Biochemist: The starting design is a 79-residue minibinder: GSSSSSEIKKMRRALYKALENENVDAFIRYLLGGDDGDDADDEFSDATRRKIKELKALLQDLLKLHKAEKKAAAAKKKQ

Its target is the prophage protein DUF1660 from Leeuwenhoekiella aequorea, or possibly one domain of it: MNATPSAMSFIKSLKCRVFGHKYQVSKSYKTEQQEYQCLHCQREFTTDDNGEIQPLTPKLKRINEVMEKFYIIKQERQAA

Here is the predicted structure of the unmutated complex.
């Protein structure tokens, strides 16, 4: 019962390698872009241009945010 | 609808192209219509101007992240 936090994290990582990640939507953008978090290892993900899931990096998160703000501004201009 | 999905893809492609050219001003001009013939800044509400300013700040941060990624990739290729 004296397993370290690293041992539990390692076990969760092995489970994801064997069974894959279990994704839960963590954020939805108005562009319909989504971000996910694995329920087991807690790593975050998003989709690429082809709809394929990939790790969420700081650059990708900023792209998602830029796209949403751009979309909102463009929608407001068209509605005016 | 399908019109919104197609436009979002077009917007994303424009963003990626602006990043590759390191020219985020082109992306802003795309948003503003670019070729409407008027300097549209005078036509925007204060709320819209604020959102555009915030978008510009986000774009500068994104450009920094993109440049850092390119520098790391270039350093790796030299090894």
């Amino acid at each position: 019962m004296n397993a370290t936090p690293s041992a539990m994290s390692f076990i969760k990582s092995l489970k994801c390698r064997v069974f894959g990640h279990k994704y839960q939507v963590s954020k939805s953008y108005k562009t319909e872009q989504q971000e996910y978090q694995c329920l087991h290892c807690q790593r975050e993900f998003t989709t690429d241009d082809n709809g394929e899931i990939q790790p969420l990096t700081p650059k990708l998160k900023r792209i998602n945010e830029v796209m949403e703000k751009f979309y909102i501004i463009k929608q407001e201009r068209q509605a005016a | 609808g399908s019109s919104s999905s197609s436009e979002i893809k077009k917007m994303r492609r424009a963003l990626y192209k602006a990043l590759e050219n390191e020219n985020v001003d082109a992306f802003i001009r795309y948003l503003l219509g670019g070729d409407d013939g008027d300097d549209a800044d005078d036509e925007f509400s204060d709320a819209t101007r604020r959102k555009i300013k915030e978008l510009k700040a986000l774009l500068q941060d994104l450009l920094k992240l993109h440049k850092a990624e390119k520098k790391a990739a270039a350093a790796k290729k030299k090894q």

How does the binder sit?

Structural biologist: Every structure and outcome here is a computed prediction, not a measurement. Three binder helices gather around a helical stretch of the target. Binder Met11, Leu15, Phe27, Leu31 and Leu55 cover a hydrophobic strip formed by target Ile63, Val66, Met67, Phe70, Tyr71 and Ile73. Around it, binder Glu7, Glu54, Asp61 and Glu69 pair with basic target residues, and binder Arg12 and Lys51 with acidic ones.

Biochemist: Call the best design so far the template. The first trial is L15F/L31Y. Leu15 touches target Ile63, Val66 and Met67, and Leu31 lies against target Phe70, Ile73 and Lys74. Should this variant bind worse than the template?

Structural biologist: Yes, it is predicted to bind worse. Phe15 loses target Ile63, and Tyr31 keeps only target Phe70. The rings may fit less well than leucine, though neither can be blamed alone.

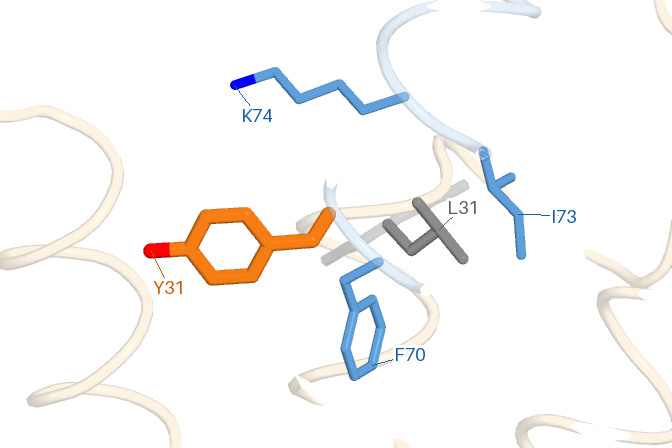
L31Y, with the old side chain gray, the new one orange, and target Phe70, Ile73 and Lys74 blue. Here and below, any dashes link polar atoms that lie close in one sampled model; the description keeps to bonds found in a majority of the models.

Biochemist: S2P/S3L replaces two loop serines with no lasting target contact. What is the expected outcome?

Structural biologist: Probably improved binding, so this becomes the template. Leu3 rests against target Tyr71 and Lys74, and its backbone hydrogen-bonds to that tyrosine, while Pro2 only grazes the target. Leucine plausibly extends the hydrophobic interface, and proline may stiffen the loop.

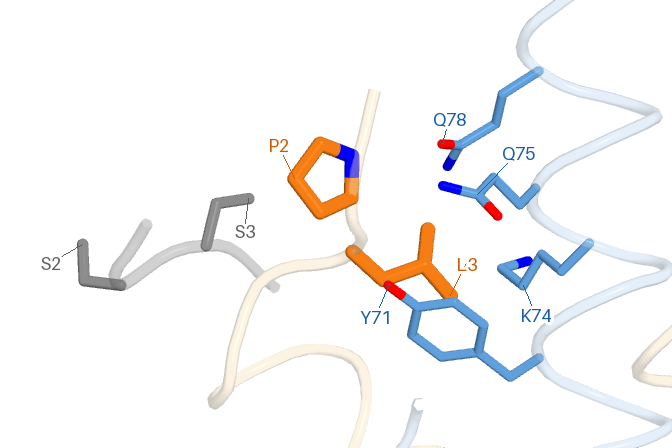
S2P/S3L near target Tyr71, Lys74, Gln75 and Gln78, with the old binder overlaid on the new pose.

Biochemist: Is the interaction likely to be reinforced by Y30R/L58I/L62D/E69R? Tyr30 touches target Phe70, both leucines touch target Arg62, Leu62 also meets target Ile63, and Glu69 pairs with target Lys59.

Structural biologist: No, likely severely undermined. Asp62 forms a salt bridge with target Arg62 but leaves Ile63, and both new arginines lose their predecessors' partners. Placing charge at hydrophobic contacts, and arginine near a lysine, may outweigh the new bridge.

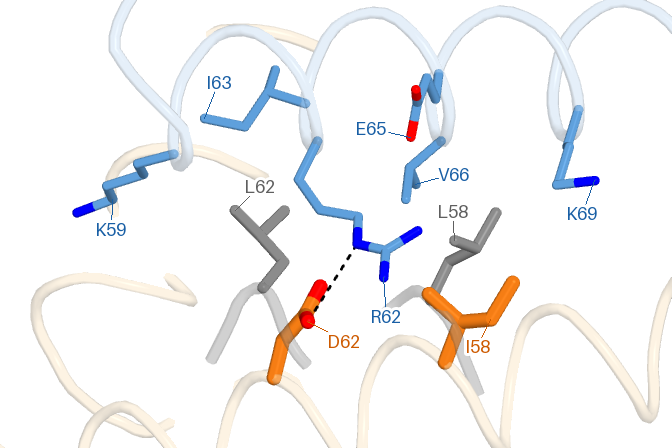
L58I/L62D beside target Lys59, Arg62, Ile63, Val66 and Lys69.

Biochemist: In G1S/M11I/Y16L/L31Q, the old residues' target partners include Gln75, Tyr71, Ile63 and Ile73, respectively. What do you predict for complex formation?

Structural biologist: It is predicted to be unaffected, so the template stays. Ile11 touches only target Met67, while Gln31 keeps target Phe70 and makes a backbone hydrogen bond with Lys74. The contacts don't explain why the reduced packing is tolerated.

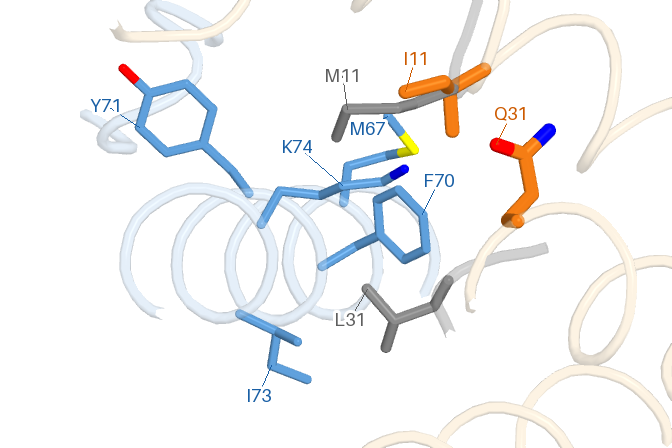
M11I/L31Q with target Met67, Phe70, Tyr71, Ile73 and Lys74.

Biochemist: Should G1S/D61E bind worse than the template? Gly1 has a backbone hydrogen bond to target Gln75, and Asp61 a salt bridge to target Arg62.

Structural biologist: No, predicted binding is about the same. Ser1 preserves the backbone bond, while Glu61 hardly reaches target Arg62, suggesting that this bridge contributes little.

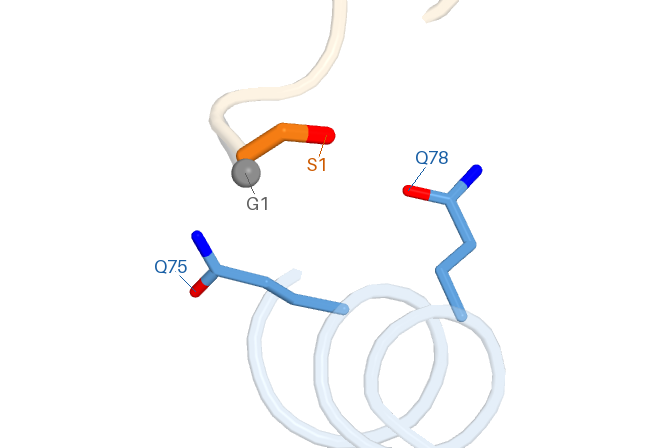
G1S near target Gln75 and Gln78.

Biochemist: What should we expect from L3M/E7W/F27Y/T48R? Leu3 meets target Tyr71, Glu7 pairs with target Lys74, Phe27 covers target Val66 and Phe70, and Thr48 hydrogen-bonds to target Glu76.

Structural biologist: Probably diminished binding. Met3 loses the backbone bond, Trp7 cannot form the salt bridge, and Tyr27 makes only glancing contact. Arg48 sits close to target Arg77, so repulsion may add to the cost.

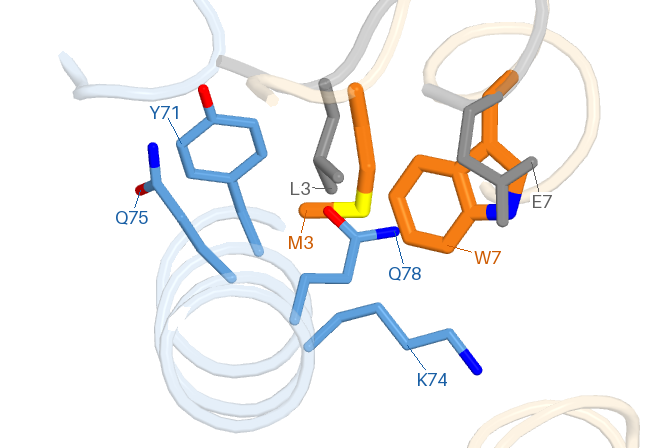
L3M/E7W beside target Tyr71, Lys74, Gln75 and Gln78.

Biochemist: Is E7S/Y16F/I52E/E69D likely to strengthen the interaction? The glutamates pair with target Lys74 and Lys59, while Tyr16 and Ile52 touch target Ile63 and Ile73.

Structural biologist: No, it likely weakens it. Phe16 holds its contact, but both salt bridges go and Glu52 leaves target Ile73. A carboxylate is presumably a poor partner for that hydrophobic side chain.

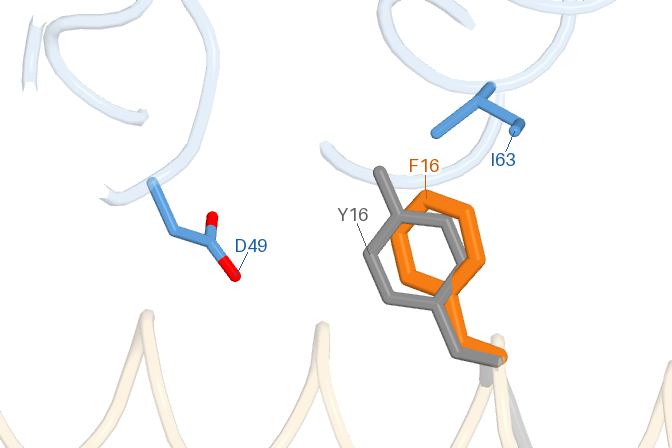
Y16F with target Asp49 and Ile63.

Biochemist: Predict how Y30I/L32E/E54Q/L65I affects complex formation. Tyr30 touches target Phe70, Leu32 brushes target Arg77, Glu54 pairs with target Lys69, and Leu65 meets target Pro58, Lys59 and Arg62.

Structural biologist: It should be left unaffected. Ile30 retains target Phe70, Gln54 hydrogen-bonds to target Lys69, and Ile65 keeps only target Lys59. These replacements may preserve enough of the original chemistry.

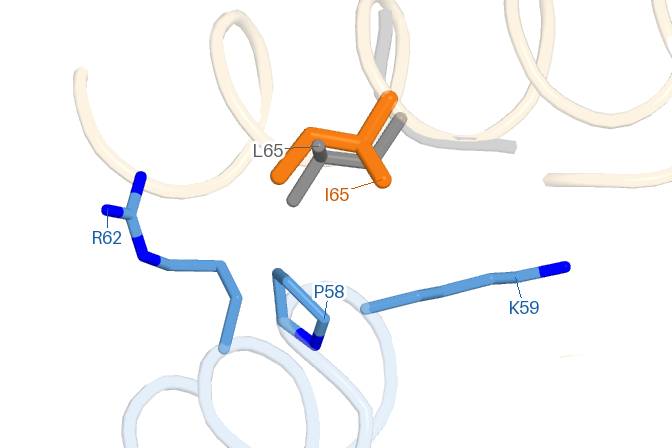
L65I beside target Pro58, Lys59 and Arg62.

Biochemist: L3A/L31I changes two leucines that both touch target Lys74, among other residues. Should it bind worse?

Structural biologist: Yes, it is modelled as worse than the template. Ala3 keeps only target Tyr71, and Ile31 only target Phe70. Alanine's shorter reach could matter, but the edits aren't separated.

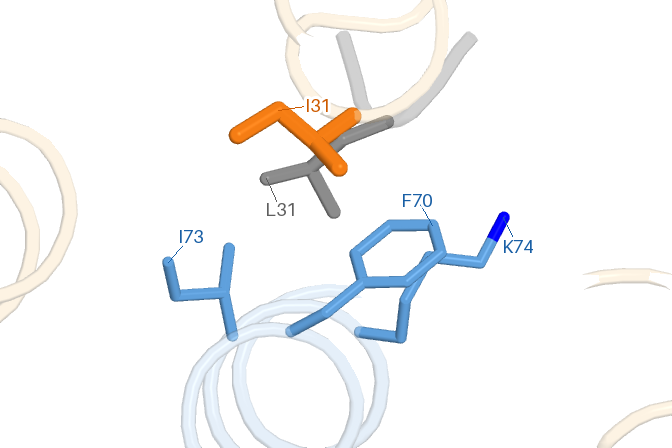
L31I near target Phe70, Ile73 and Lys74.

Biochemist: What is expected of P2E/L31D/K51Y/E69Q? Pro2 skims the target, Leu31 sits on its hydrophobic strip, and Lys51 and Glu69 pair with target Glu76 and Lys59.

Structural biologist: Probably greatly diminished binding. Asp31 scarcely contacts the target, Tyr51 lies against target Ile72 and Ile73, and Gln69 hydrogen-bonds to target Lys59. Losing two salt bridges along with packing may be too much at once.

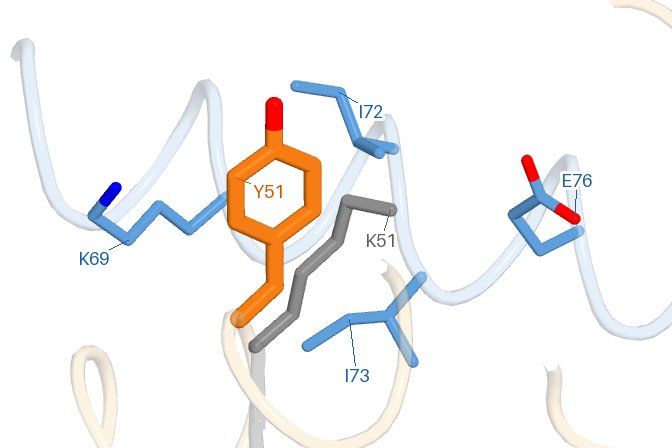
K51Y with target Lys69, Ile72, Ile73 and Glu76.

Biochemist: Would P2L/I8M/R12L/E54D reinforce the interaction? Pro2 makes little contact, Ile8 touches target Thr31 and Tyr71, and Arg12 and Glu54 pair with target Asp49 and Lys69.

Structural biologist: No, it is likely undermined. Met8 loses target Tyr71, and both salt bridges disappear. Leu12 still touches target Met67 but offers no charge, and Asp54 may be too short to reach its partner well.

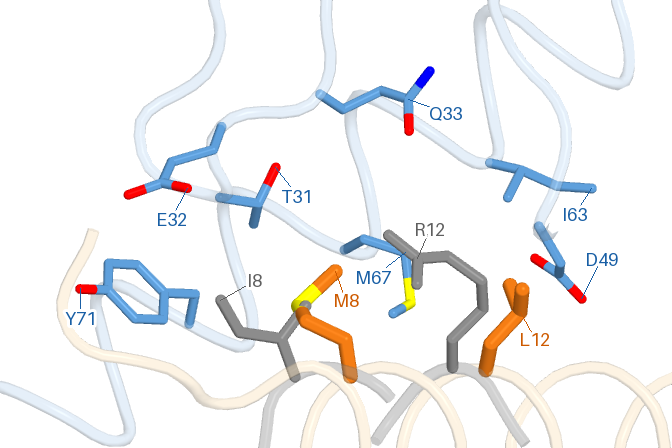
I8M/R12L near target Thr31, Asp49, Met67 and Tyr71.

Biochemist: In S5R/Y16R/L31E/F44Y, the old residues contact target Glu32, Ile63, Phe70 and Arg77, respectively. What is predicted for complex formation?

Structural biologist: No real change is predicted. Arg5, Arg16 and Glu31 form salt bridges with target Glu32, Asp49 and Lys74, respectively. Lost packing may offset them, and exposed ion pairs often gain little because water competes.

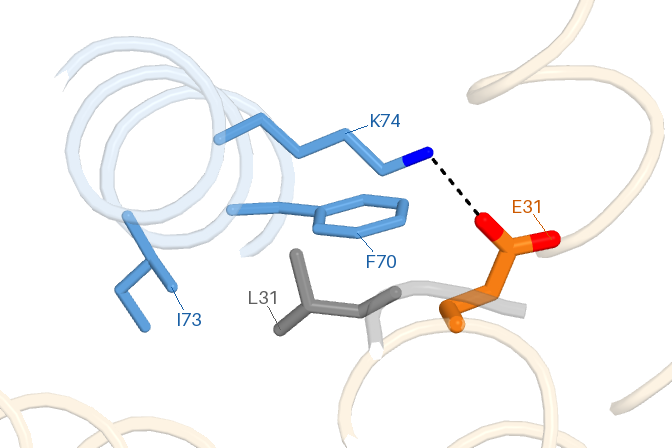
L31E beside target Phe70, Ile73 and Lys74.

Biochemist: Should Y16R/T48S/I52V/L65E bind worse? Tyr16 and Ile52 touch target Ile63 and Ile73, Thr48 hydrogen-bonds to target Glu76, and Leu65 meets target Pro58, Lys59 and Arg62.

Structural biologist: Yes, weaker binding is expected. Arg16 again trades target Ile63 for Asp49, Ser48 loses the hydrogen bond, and Glu65 keeps only target Lys59. The added charges apparently don't repay those losses.

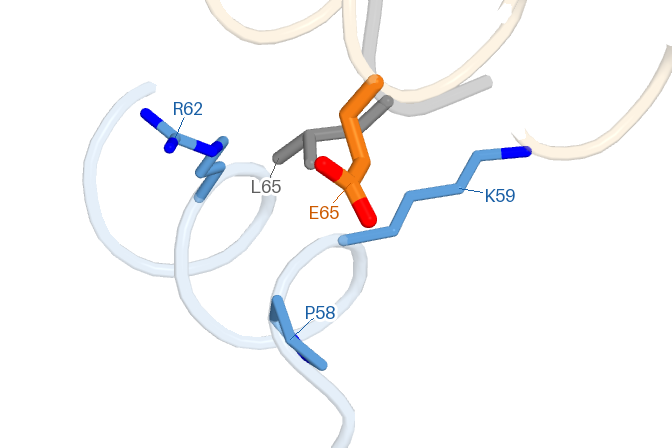
L65E with target Pro58, Lys59 and Arg62.

Biochemist: What is the expected outcome of L15E/E54P/L59Y/E69K? Both leucines touch target Val66, and the glutamates pair with target Lys69 and Lys59.

Structural biologist: Probably much weaker binding, and in a different pose. Glu15 only grazes target Ile73, Tyr59 meets target Phe70, and both bridges vanish. A charge in the hydrophobic face and a proline within a helix could each disrupt the fit.

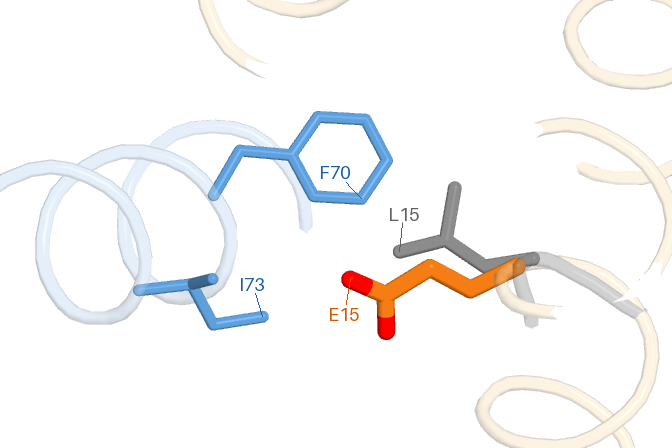
L15E near target Phe70 and Ile73, with the old binder overlaid on the new pose.

Biochemist: Is M11R/Y30F/E43D/I52M likely to reinforce the interaction? Met11 covers target Met67, Phe70 and Tyr71. Tyr30 and Ile52 touch target Phe70 and Ile73, and Glu43 brushes target Arg77.

Structural biologist: No, likely undermined. Arg11 keeps target Phe70 but brings positive charge near target Lys74, while Phe30 loses steady contact. Repulsion and thinner packing are plausible causes.

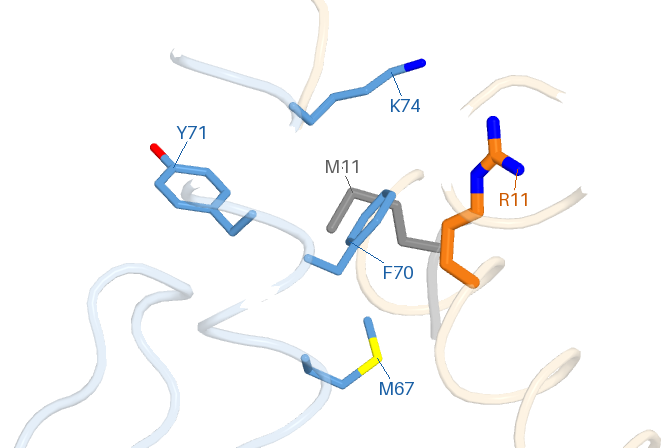
M11R beside target Met67, Phe70, Tyr71 and Lys74.

Biochemist: Predict the effect of F27L/K51A/E54K/L55V. Phe27 and Leu55 both touch target Val66 and Phe70, while Lys51 and Glu54 pair with target Glu76 and Lys69.

Structural biologist: Complex formation is predicted to be disfavoured. Leu27 and Val55 keep target Phe70 but lose Val66. Both bridges also go, and Lys54 may be repelled by target Lys69.

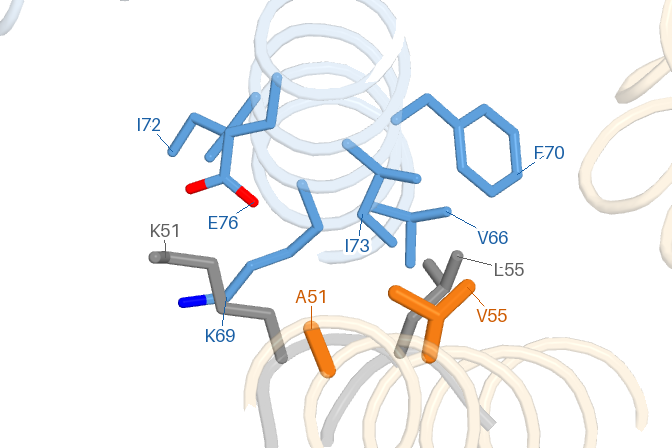
K51A/L55V with target Val66, Lys69, Phe70, Ile73 and Glu76.

Biochemist: Should S5A/E43K bind worse? Ser5 hydrogen-bonds to target Glu32, and Glu43 just reaches target Arg77.

Structural biologist: No, it is expected to match the template. Neither new residue holds a target contact, so both old contacts appear dispensable.

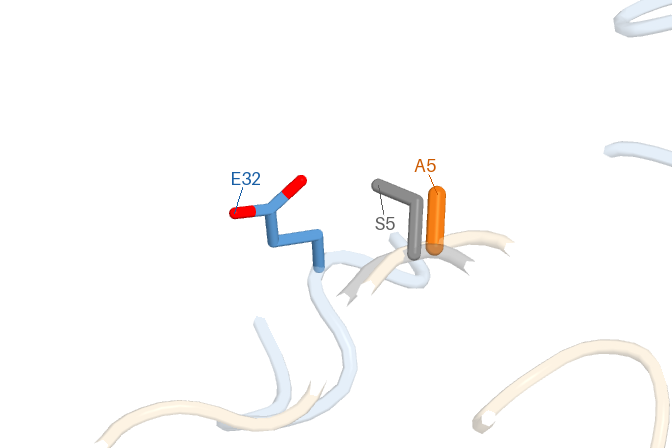
S5A near target Glu32.

Biochemist: What do you expect from Y16F/L31Q/F44Y/L55A? Tyr16 touches target Ile63, Phe44 meets target Arg77, and both leucines cover target Phe70 and Ile73.

Structural biologist: Probably improved binding, making this the new template. Phe16 and Tyr44 keep their partners, Gln31 hydrogen-bonds to target Lys74, and Ala55 touches only target Phe70. Binder Leu32 and Leu59 now reach that ring too, and binder Leu19 meets target Ile63. The small alanine may let its neighbours settle closer, but no single edit can take the credit.

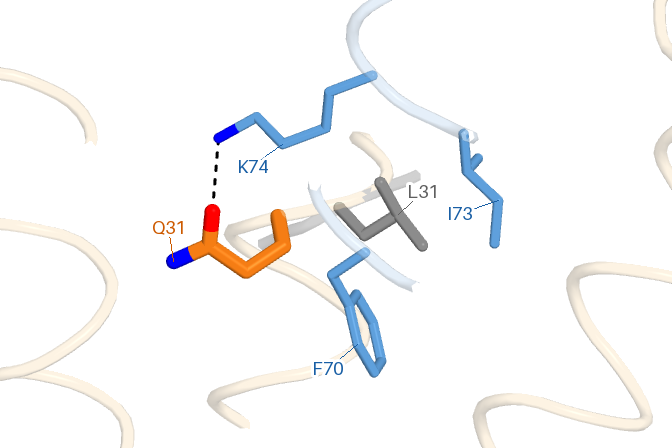
L31Q with target Phe70, Ile73 and Lys74.

Biochemist: Is T48A/E69D likely to reinforce the interaction? Thr48 now only skims target Glu76, and Glu69 pairs with target Lys59.

Structural biologist: No, it is likely left as is, and the template stays. Ala48 has no lasting contact and Asp69 hardly reaches the lysine, suggesting that this bridge isn't essential.

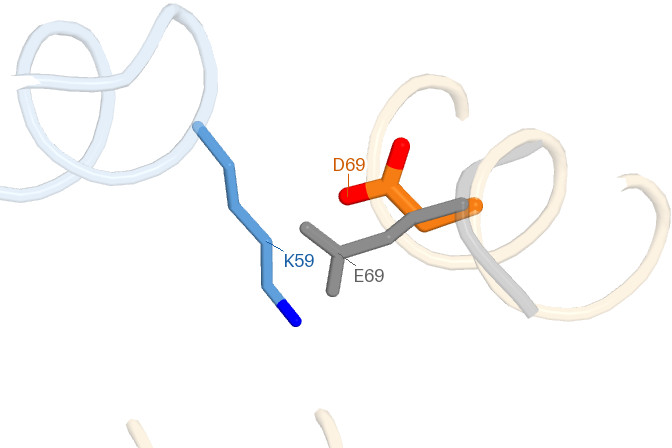
E69D beside target Lys59.

Biochemist: Which design is best overall?

Structural biologist: The one carrying S2P/S3L and Y16F/L31Q/F44Y/L55A. It is predicted to bind far better than the start, with a confidently modelled interface: GPLSSSEIKKMRRALFKALENENVDAFIRYQLGGDDGDDADDEYSDATRRKIKEAKALLQDLLKLHKAEKKAAAAKKKQ

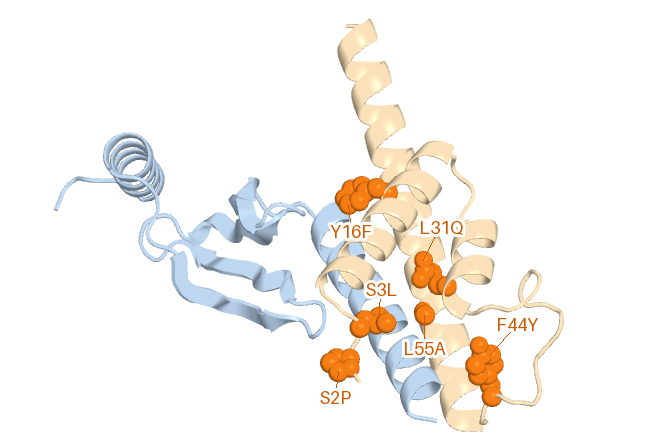
The final complex, with the target pale blue, the binder pale orange, and side chains that differ from the start as orange spheres.

Biochemist: So what does this target want from a binder?

Structural biologist: The predictions favour hydrophobic cover of the target strip from Ile63 to Ile73, especially Phe70. Binder Ile8, Met11, Leu15, Phe16, Phe27, Ile52, Leu59 and Leu62 supply much of it, and Leu3 extends it at target Tyr71. Larger or greasier isn't always better, since the best design has alanine at binder position 55 and a hydrogen-bonding glutamine at 31.

Around the strip, they favour complementary partners: binder Arg12 for target Asp49, binder Lys51 for target Glu76, and glutamate or glutamine at binder position 54 for target Lys69. The polar contacts of binder Ser5, Asp61 and Glu69 look expendable, and extra salt bridges don't guarantee a gain.

They disfavour designs with charges at binder positions 11, 15, 52 or 62, or with basic residues at 48, 54 or 69, near the target's own positive charges. Those edits all came in groups, so the overall pattern is firmer than the verdict on any one position.